The target is the flagellar secretion chaperone FliS, from Pseudomonadota.

Target sequence: MFGLNAGVNAYAKVGVETGVVAASPARLIVMLYEGAIAACNLAIKHIRERDYAGKSADLTKAISIIENGLRASLDSKGGGEIAESLDALYVYMSKRLYLANSQSDIAAVEEVVRLLNELNEAWSALASQSAGAVPRQEPQQHSQRQLEKAYS

Starting minibinder sequence: SMDEALKRFLYKLKRILVRILVRRGIISEEEFDDFMDKVLEIVEKNDAEEAYKELDRLFAEFLAAQ

A model of the two together, with the target as the first chain:
Amino acid sequence: MFGLNAGVNAYAKVGVETGVVAASPARLIVMLYEGAIAACNLAIKHIRERDYAGKSADLTKAISIIENGLRASLDSKGGGEIAESLDALYVYMSKRLYLANSQSDIAAVEEVVRLLNELNEAWSALASQSAGAVPRQEPQQHSQRQLEKAYS
Amino acid sequence: SMDEALKRFLYKLKRILVRILVRRGIISEEEFDDFMDKVLEIVEKNDAEEAYKELDRLFAEFLAAQ
């Protein structure tokens, strides 16, 4: 029972705590990643527009998604090495964004976006392997629609 | 296969963590390469369950040395 369960078991509580009925645990994790990325990108745009109140709201939202969505959902007792590794990454990202907010530091926010994208790719690859062998003749657009739900 | 997918996930997660240490100046690029060579050896020689256990030990020892 090590396979996908080891990865998803790092987030054993996500489905229950979020209250989302239709989404698998892996899907919820991806939606949280995409929400944090979108908030970071909007913060960058607001810094460039000199909308510092908007930037603060965006980075606060990104930090909240990382801390209260992703990090809080880790199973620190039973998640093992994967949960410990993810926790360390989330702590780093939150600290980076916190300081970036005080300094309006676009480069620091861009670093966090890159890390979130790399992690999201890793999760998506693992999740697609669990879905079985489905021929991919056409691109699938489902995660984009689910991202829109995560923002609404 | 699920086994190979999980081994790739473990590899990528460790690579991301250790790359952060390089960017912060805590370790050198040579130390990064040496560590990642050990990670690669572990995932190539073991199934995912054993690789997970061995990587846990390797990374804990690596961090303790920093």

All structures and outcomes here come from a prediction model rather than from measurement, so real binding may differ.

Is binding to FliS preserved, improved, or reduced following the binder substitutions K14Q+I16A?

Prediction: Preserved. The binder's K14 forms a salt bridge with target E81 and a hydrogen bond to S85, and Q14 keeps neither. Binder I16 rests against target L89, E118 and L119, while the smaller A16 reaches only L89. The binder shifts and its I20 picks up target L89, which may offset the losses. The starting design remains the reference, meaning the best design so far, on which each variant is built and against which it is judged.

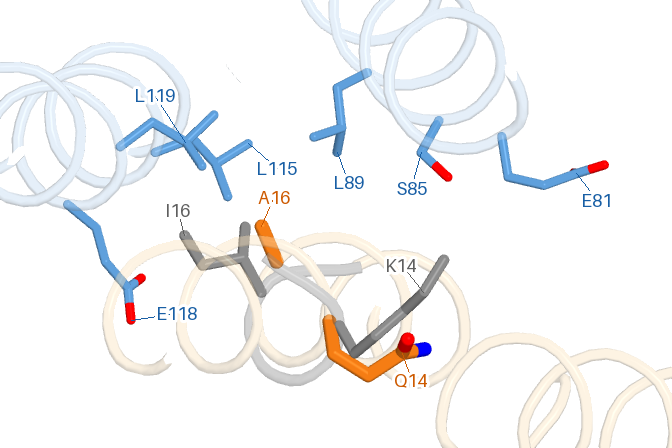
K14Q+I16A near target E81, S85, L89, E118 and L119, with old side chains in gray, new ones in orange and target residues in blue. Here and below, any dashes link polar atoms that lie close in one sampled model; the text goes by what most predictions agree on, which may be fewer bonds.

With E49I, is binding tightened or loosened?

Prediction: Loosened, by the look of it. Either side chain at this spot on the binder's third helix touches target F2. The pose moves, and binder E4, R8 and Y11 gain contacts with target Y151, so the contacts do not explain the decline.

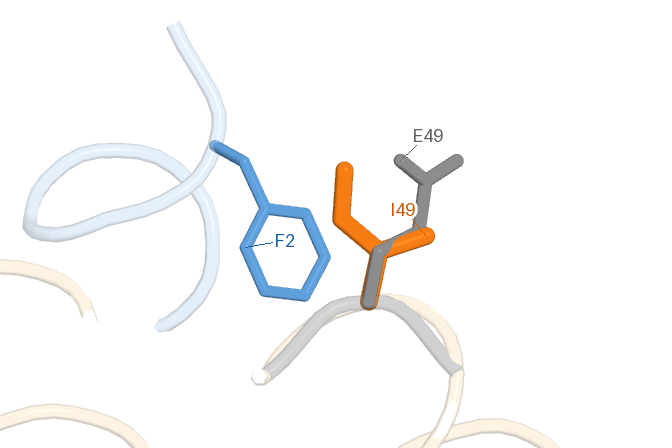
E49I beside target F2, with the old binder laid onto the new pose.

Does F9L+L10H reduce binding?

Prediction: Yes, sharply, and the model can no longer place the binder reliably. In the reference, F9 on the binder's first helix sits among target I82, A122, W123 and L126, and binder L10 also meets I82. A smaller side chain and a more polar neighbor probably suit this greasy patch poorly, though their effects cannot be separated.

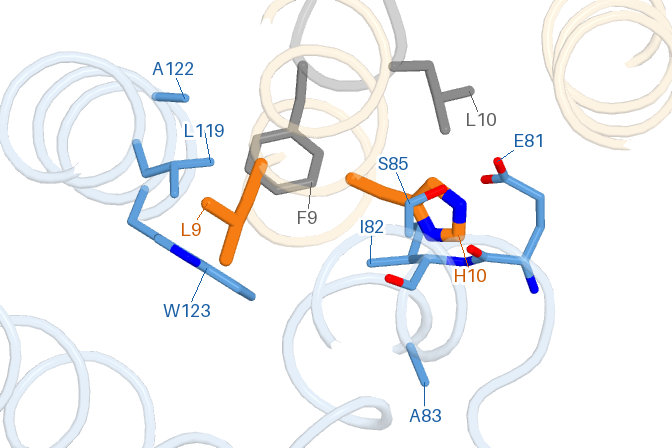
F9L+L10H overlaid on the earlier pose, near target I82, A122 and W123.

Is I20V tolerated without loss of affinity?

Prediction: Yes, and computed affinity even improves. Valine is one carbon smaller than isoleucine, yet from this first-helix position it touches the same target residues, Y92 and L115. It may fit more comfortably, but the contacts show no clear cause. I20V is carried forward.

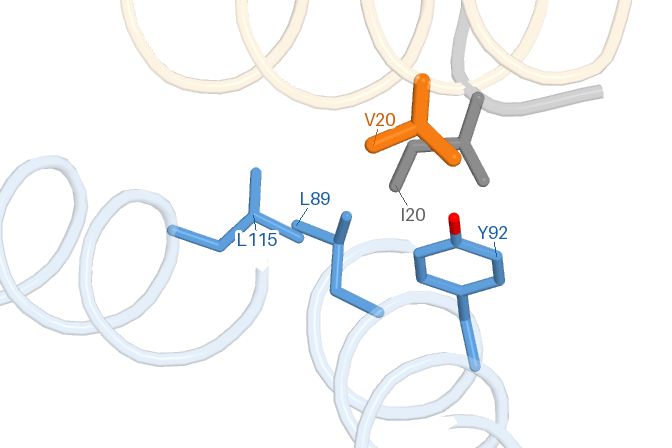
I20V with target L89, Y92 and L115.

Does the Y11L+K12F variant bind more tightly than the reference?

Prediction: No; modelled binding is far weaker, with no dependable pose. In the reference, binder Y11 lies against target Y151 and binder K12 against target A122. Losing the aromatic pairing could matter, as could putting a rigid ring where a flexible, positive lysine sits near the target's acidic E121.

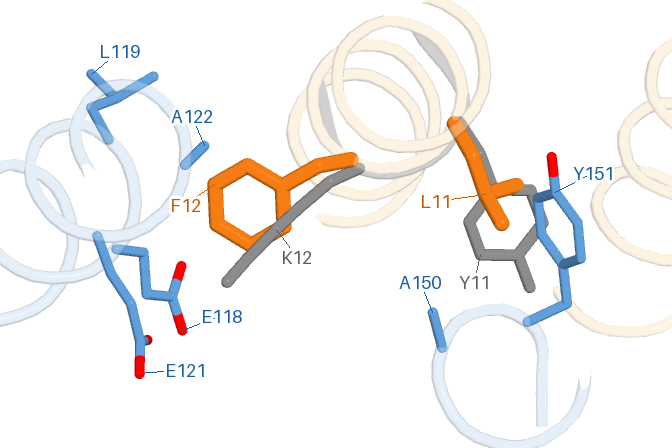
Y11L+K12F overlaid on the earlier pose, near target E121, A122 and Y151.

Does R8E+F59Y help or hurt?

Prediction: It helps. On the binder's third helix, F59 only grazes target E81, whereas Y59 leans on target L147 and hydrogen bonds to Y151. Binder E8 gives up the contact R8 makes with that same Y151, and as the pose shifts, binder K14 loses its hold on target E81 and S85. The added hydroxyl is a plausible contributor, but neither substitution is tested alone. Both join the reference.

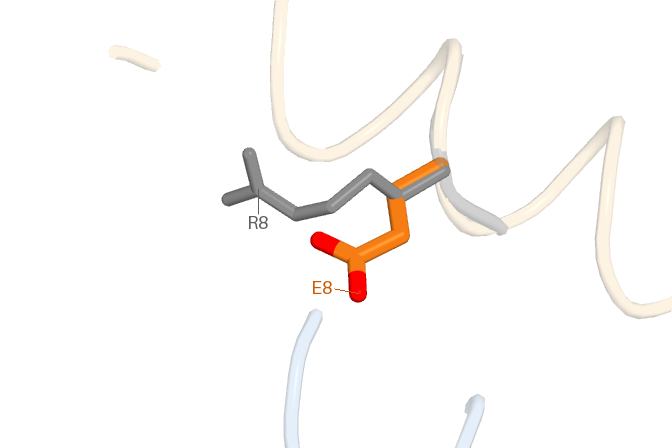
R8E, with the old binder laid onto the new pose and no target residue close enough to draw.

Is binding preserved, improved, or reduced following L6G+R24Y?

Prediction: Greatly reduced, leaving the binder's placement uncertain. Binder L6 normally touches target F2 and L126. Binder R24 lies against target Y92 and Y151 and hydrogen bonds to the backbone of A150 and S152. Glycine removes a hydrophobic side chain and tends to loosen helices, while tyrosine lacks arginine's several hydrogen bond donors, so either could be responsible.

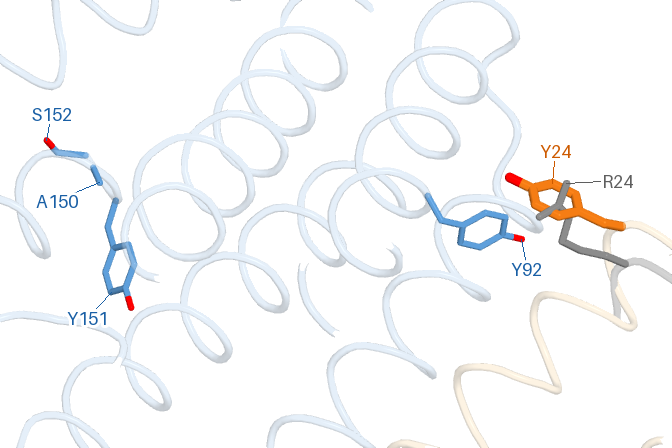
R24Y with target Y92, A150, Y151 and S152.

With D56I, is binding tightened or loosened?

Prediction: Much loosened, it seems, and no trustworthy pose emerges. D56, on the binder's third helix, sits against target E81, so removing one of two neighboring negative charges might look attractive. The result suggests that a small polar side chain suits this spot better than a branched hydrophobic one, despite the repulsion.

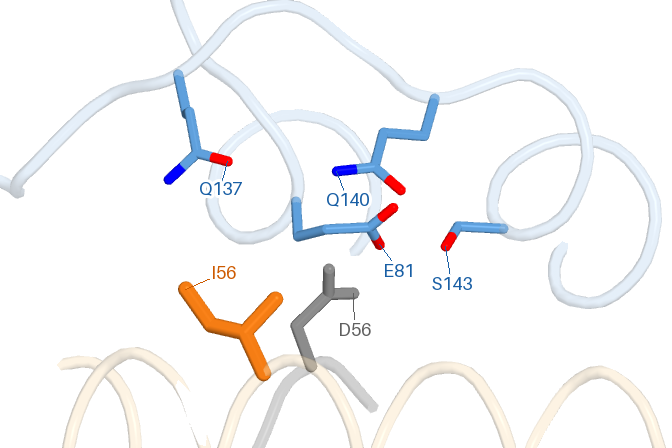
D56I overlaid on the earlier pose, near target E81, Q137, Q140 and S143.

Does L55V reduce binding?

Prediction: No, binding holds. Neither side chain makes a lasting contact with FliS. The pose adjusts, restoring the hydrogen bond from binder K14 to target S85, while binder L10 and Y52 lose their contacts with target I82 and E81, respectively. These changes may roughly cancel, and the reference keeps L55.

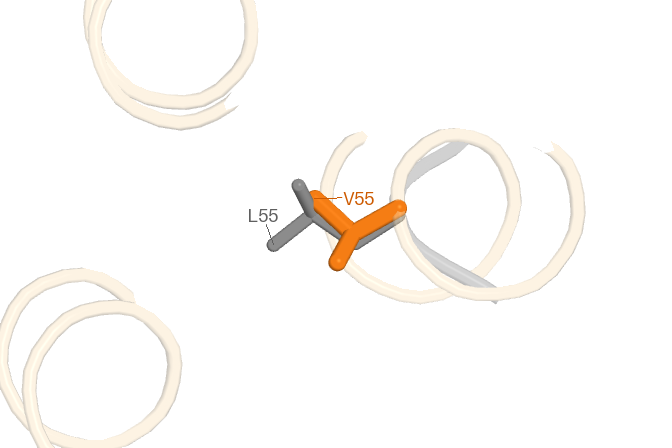
L55V, with the old binder laid onto the new pose and no target residue within drawing range.

Is L6W+F32Y tolerated without loss of affinity?

Prediction: Yes, and affinity is even expected to rise. Where binder L6 meets target F2 and L126, W6 spreads across L4, G7, V8 and L126 in a shifted pose. Position 32, on the binder's second helix, has no persistent target contact before or after. Tryptophan's broad ring is a tempting explanation, but an indirect effect of Y32 cannot be excluded. Both are kept.

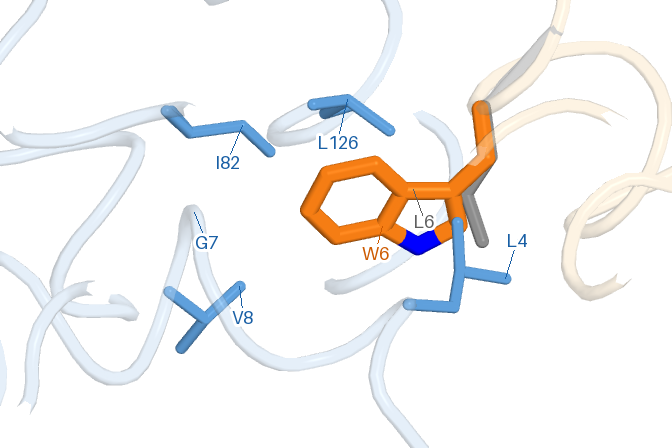
L6W among target L4, G7, V8 and L126, with the old binder laid onto the new pose.

Does the K7M+V43L variant bind more tightly than the reference?

Prediction: No; binding is computed to be much weaker, and the complex becomes uncertain. Neither K7 on the binder's first helix nor V43 on its second steadily touches FliS in the reference, so contacts offer no explanation. The substitutions may disturb how the binder's own helices fit together.

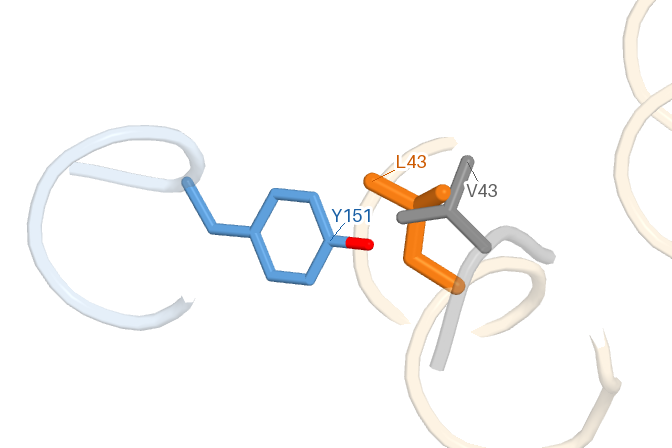
V43L overlaid on the earlier pose, with target Y151.

Does A5F+V20R help or hurt?

Prediction: It hurts badly, and the model finds no convincing arrangement. Binder A5 sits against target Q129, and binder V20 against target Y92 and L115. Both replacements are much larger, and arginine also brings a charge to a hydrophobic spot. Crowding at either position could account for the loss.

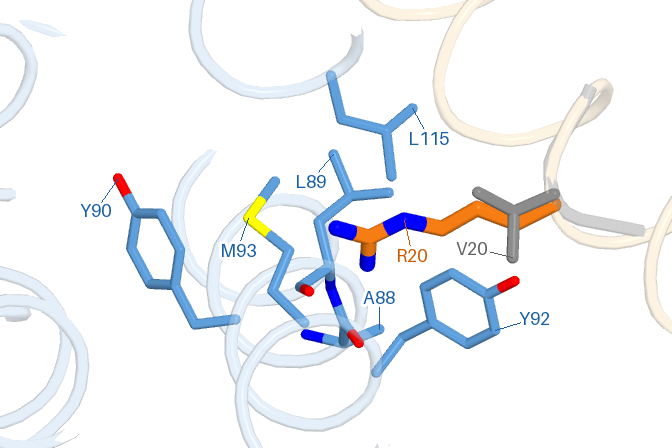
V20R overlaid on the earlier pose, near target L89, Y92, M93 and L115.

Is binding preserved, improved, or reduced following F9E?

Prediction: Reduced by a wide margin, with no reliable pose. This variant isolates binder F9, whose ring nestles among target I82, A122, W123 and L126. Glutamate would lose that packing and bury a negative charge among nonpolar side chains, which is probably very costly.

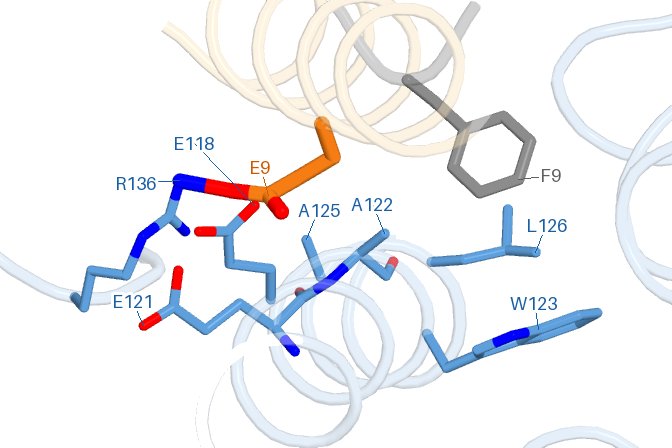
F9E with target A122, W123, A125 and L126.

With W6Q+L17T, is binding tightened or loosened?

Prediction: Loosened a great deal, by the look of it. The broad contact of binder W6 dwindles to Q6 brushing target I82 and L126. Binder L17 rests on target S85 and L89, but T17 hardly reaches L89. The pose shifts, and binder M2, E49 and Y52 each lose a contact too. Two smaller, more polar side chains seem to leave too little hydrophobic surface against FliS.

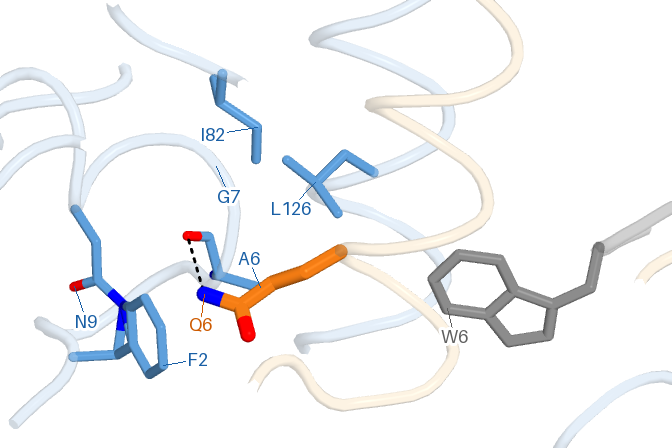
W6Q near target F2, G7, I82 and L126, with the old binder laid onto the new pose.

Does R24G reduce binding?

Prediction: Yes, severely. R24, late in the binder's first helix, lies against target Y92, and glycine has no side chain to maintain that contact. Arginine pairs well with aromatic rings, so the lost packing may be the cause, perhaps along with a floppier helix end.

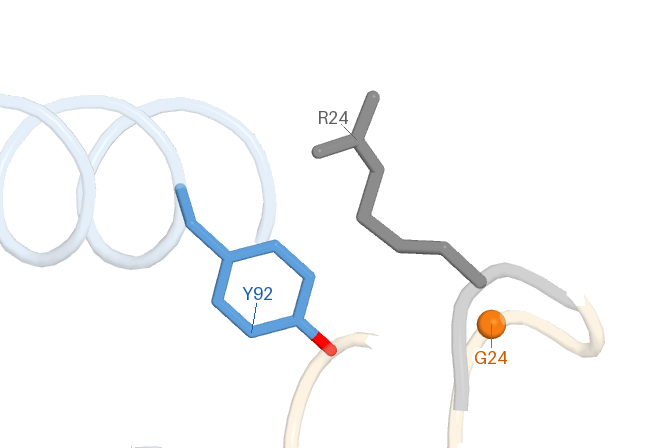
R24G beside target Y92.

Is V43P tolerated without loss of affinity?

Prediction: No, expected affinity falls steeply, and the binder has no well-defined position. Binder V43 makes no stable contact with FliS, but it belongs to the second helix. Proline cannot donate a backbone hydrogen bond, so damage to the fold is a reasonable inference.

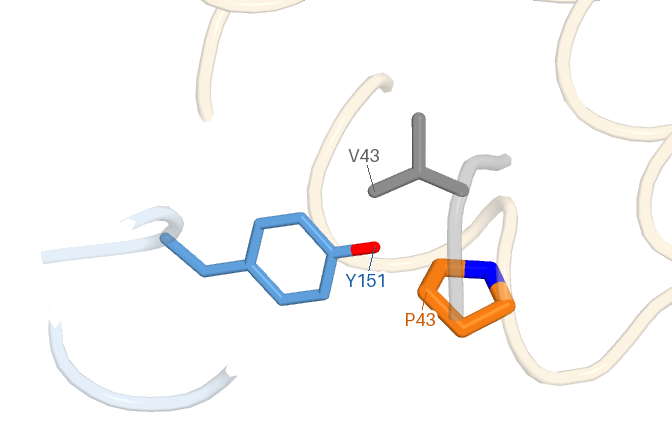
V43P overlaid on the earlier pose, with target Y151.

Does the W6M+K12R variant bind more tightly than the reference?

Prediction: No, modelled binding is essentially unchanged. Binder M6 keeps target L126 and trades L4, G7 and V8 for G3, which binder M2 now touches as well. Binder R12 preserves lysine's salt bridge with target E121 and its contact with A122. Keeping each position's chemical character appears sufficient here, so tryptophan itself may not be essential. The reference retains W6 and K12.

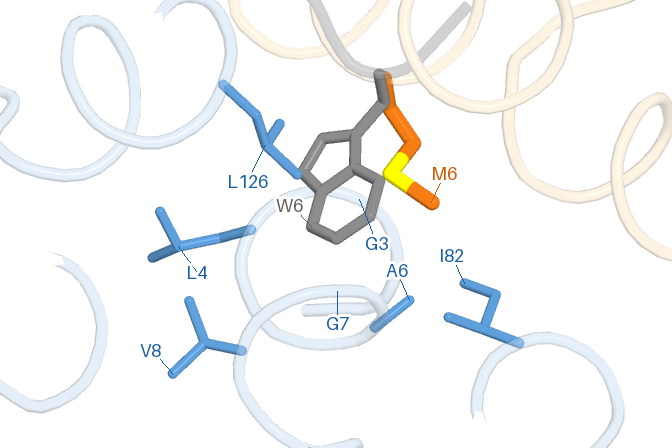
W6M with target G3, L4, G7, V8 and L126.

Does K14I help or hurt?

Prediction: It helps. In the reference, binder K14 only skims target S85, whereas I14 settles against target I82. As the pose shifts, binder A5 gains target L126, binder L13 swaps target S85 for L86, and binder Y52 hydrogen bonds to the backbone of target G79. Binder F9 and I16 let go of target I82 and L89, respectively. Turning an underused charge into a hydrophobic contact plausibly drives the gain, and K14I is kept.

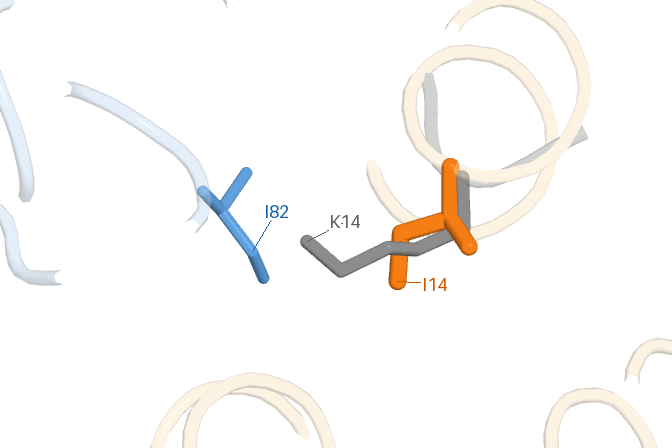
K14I beside target I82, with the old binder laid onto the new pose.

The best design overall carries L6W+R8E+K14I+I20V+F32Y+F59Y. It is predicted to bind far better than the starting design, and its interface is modelled with confidence.

Final sequence: SMDEAWKEFLYKLIRILVRVLVRRGIISEEEYDDFMDKVLEIVEKNDAEEAYKELDRLYAEFLAAQ

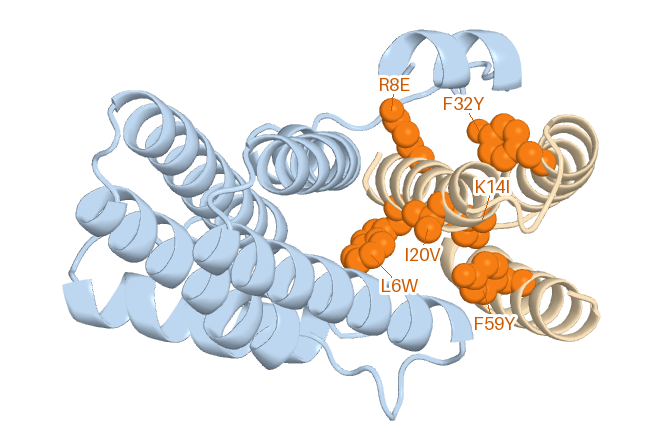
The final complex, with FliS in pale blue, the binder in pale orange and side chains that differ from the start as orange spheres.

For FliS, the predictions favor a binder whose first helix presents a long hydrophobic face. Its aromatic F9 lies against target A122, W123 and L126, supported by a large nonpolar residue at position 6, tryptophan or apparently methionine. Binder L13 and I14 cover target I82, with binder I16 reaching target E118 and L119, and binder L17 reaching target S85. Alongside this face, lysine or arginine suits binder position 12.

On the third helix, the predictions favor side chains that can both pack and hydrogen bond. In the final model, binder Y52 bonds to the backbone of target G79, binder D56 to the backbone of target E81 and I82, and binder Y59 to target S85. They also prefer valine to isoleucine at binder position 20 and arginine to glycine at 24, although the contacts both make with target Y92 in earlier poses do not appear in the final interface.

The predictions argue against a negative charge at binder position 9, isoleucine at 49 or 56, and glycine or proline in the helices. Paired substitutions add less certain warnings against making positions 6, 10 or 17 polar, or making 5 or 20 bulky. Binder V43 also seems best left alone: it has no steady contact with FliS, yet both variants that change it fare much worse.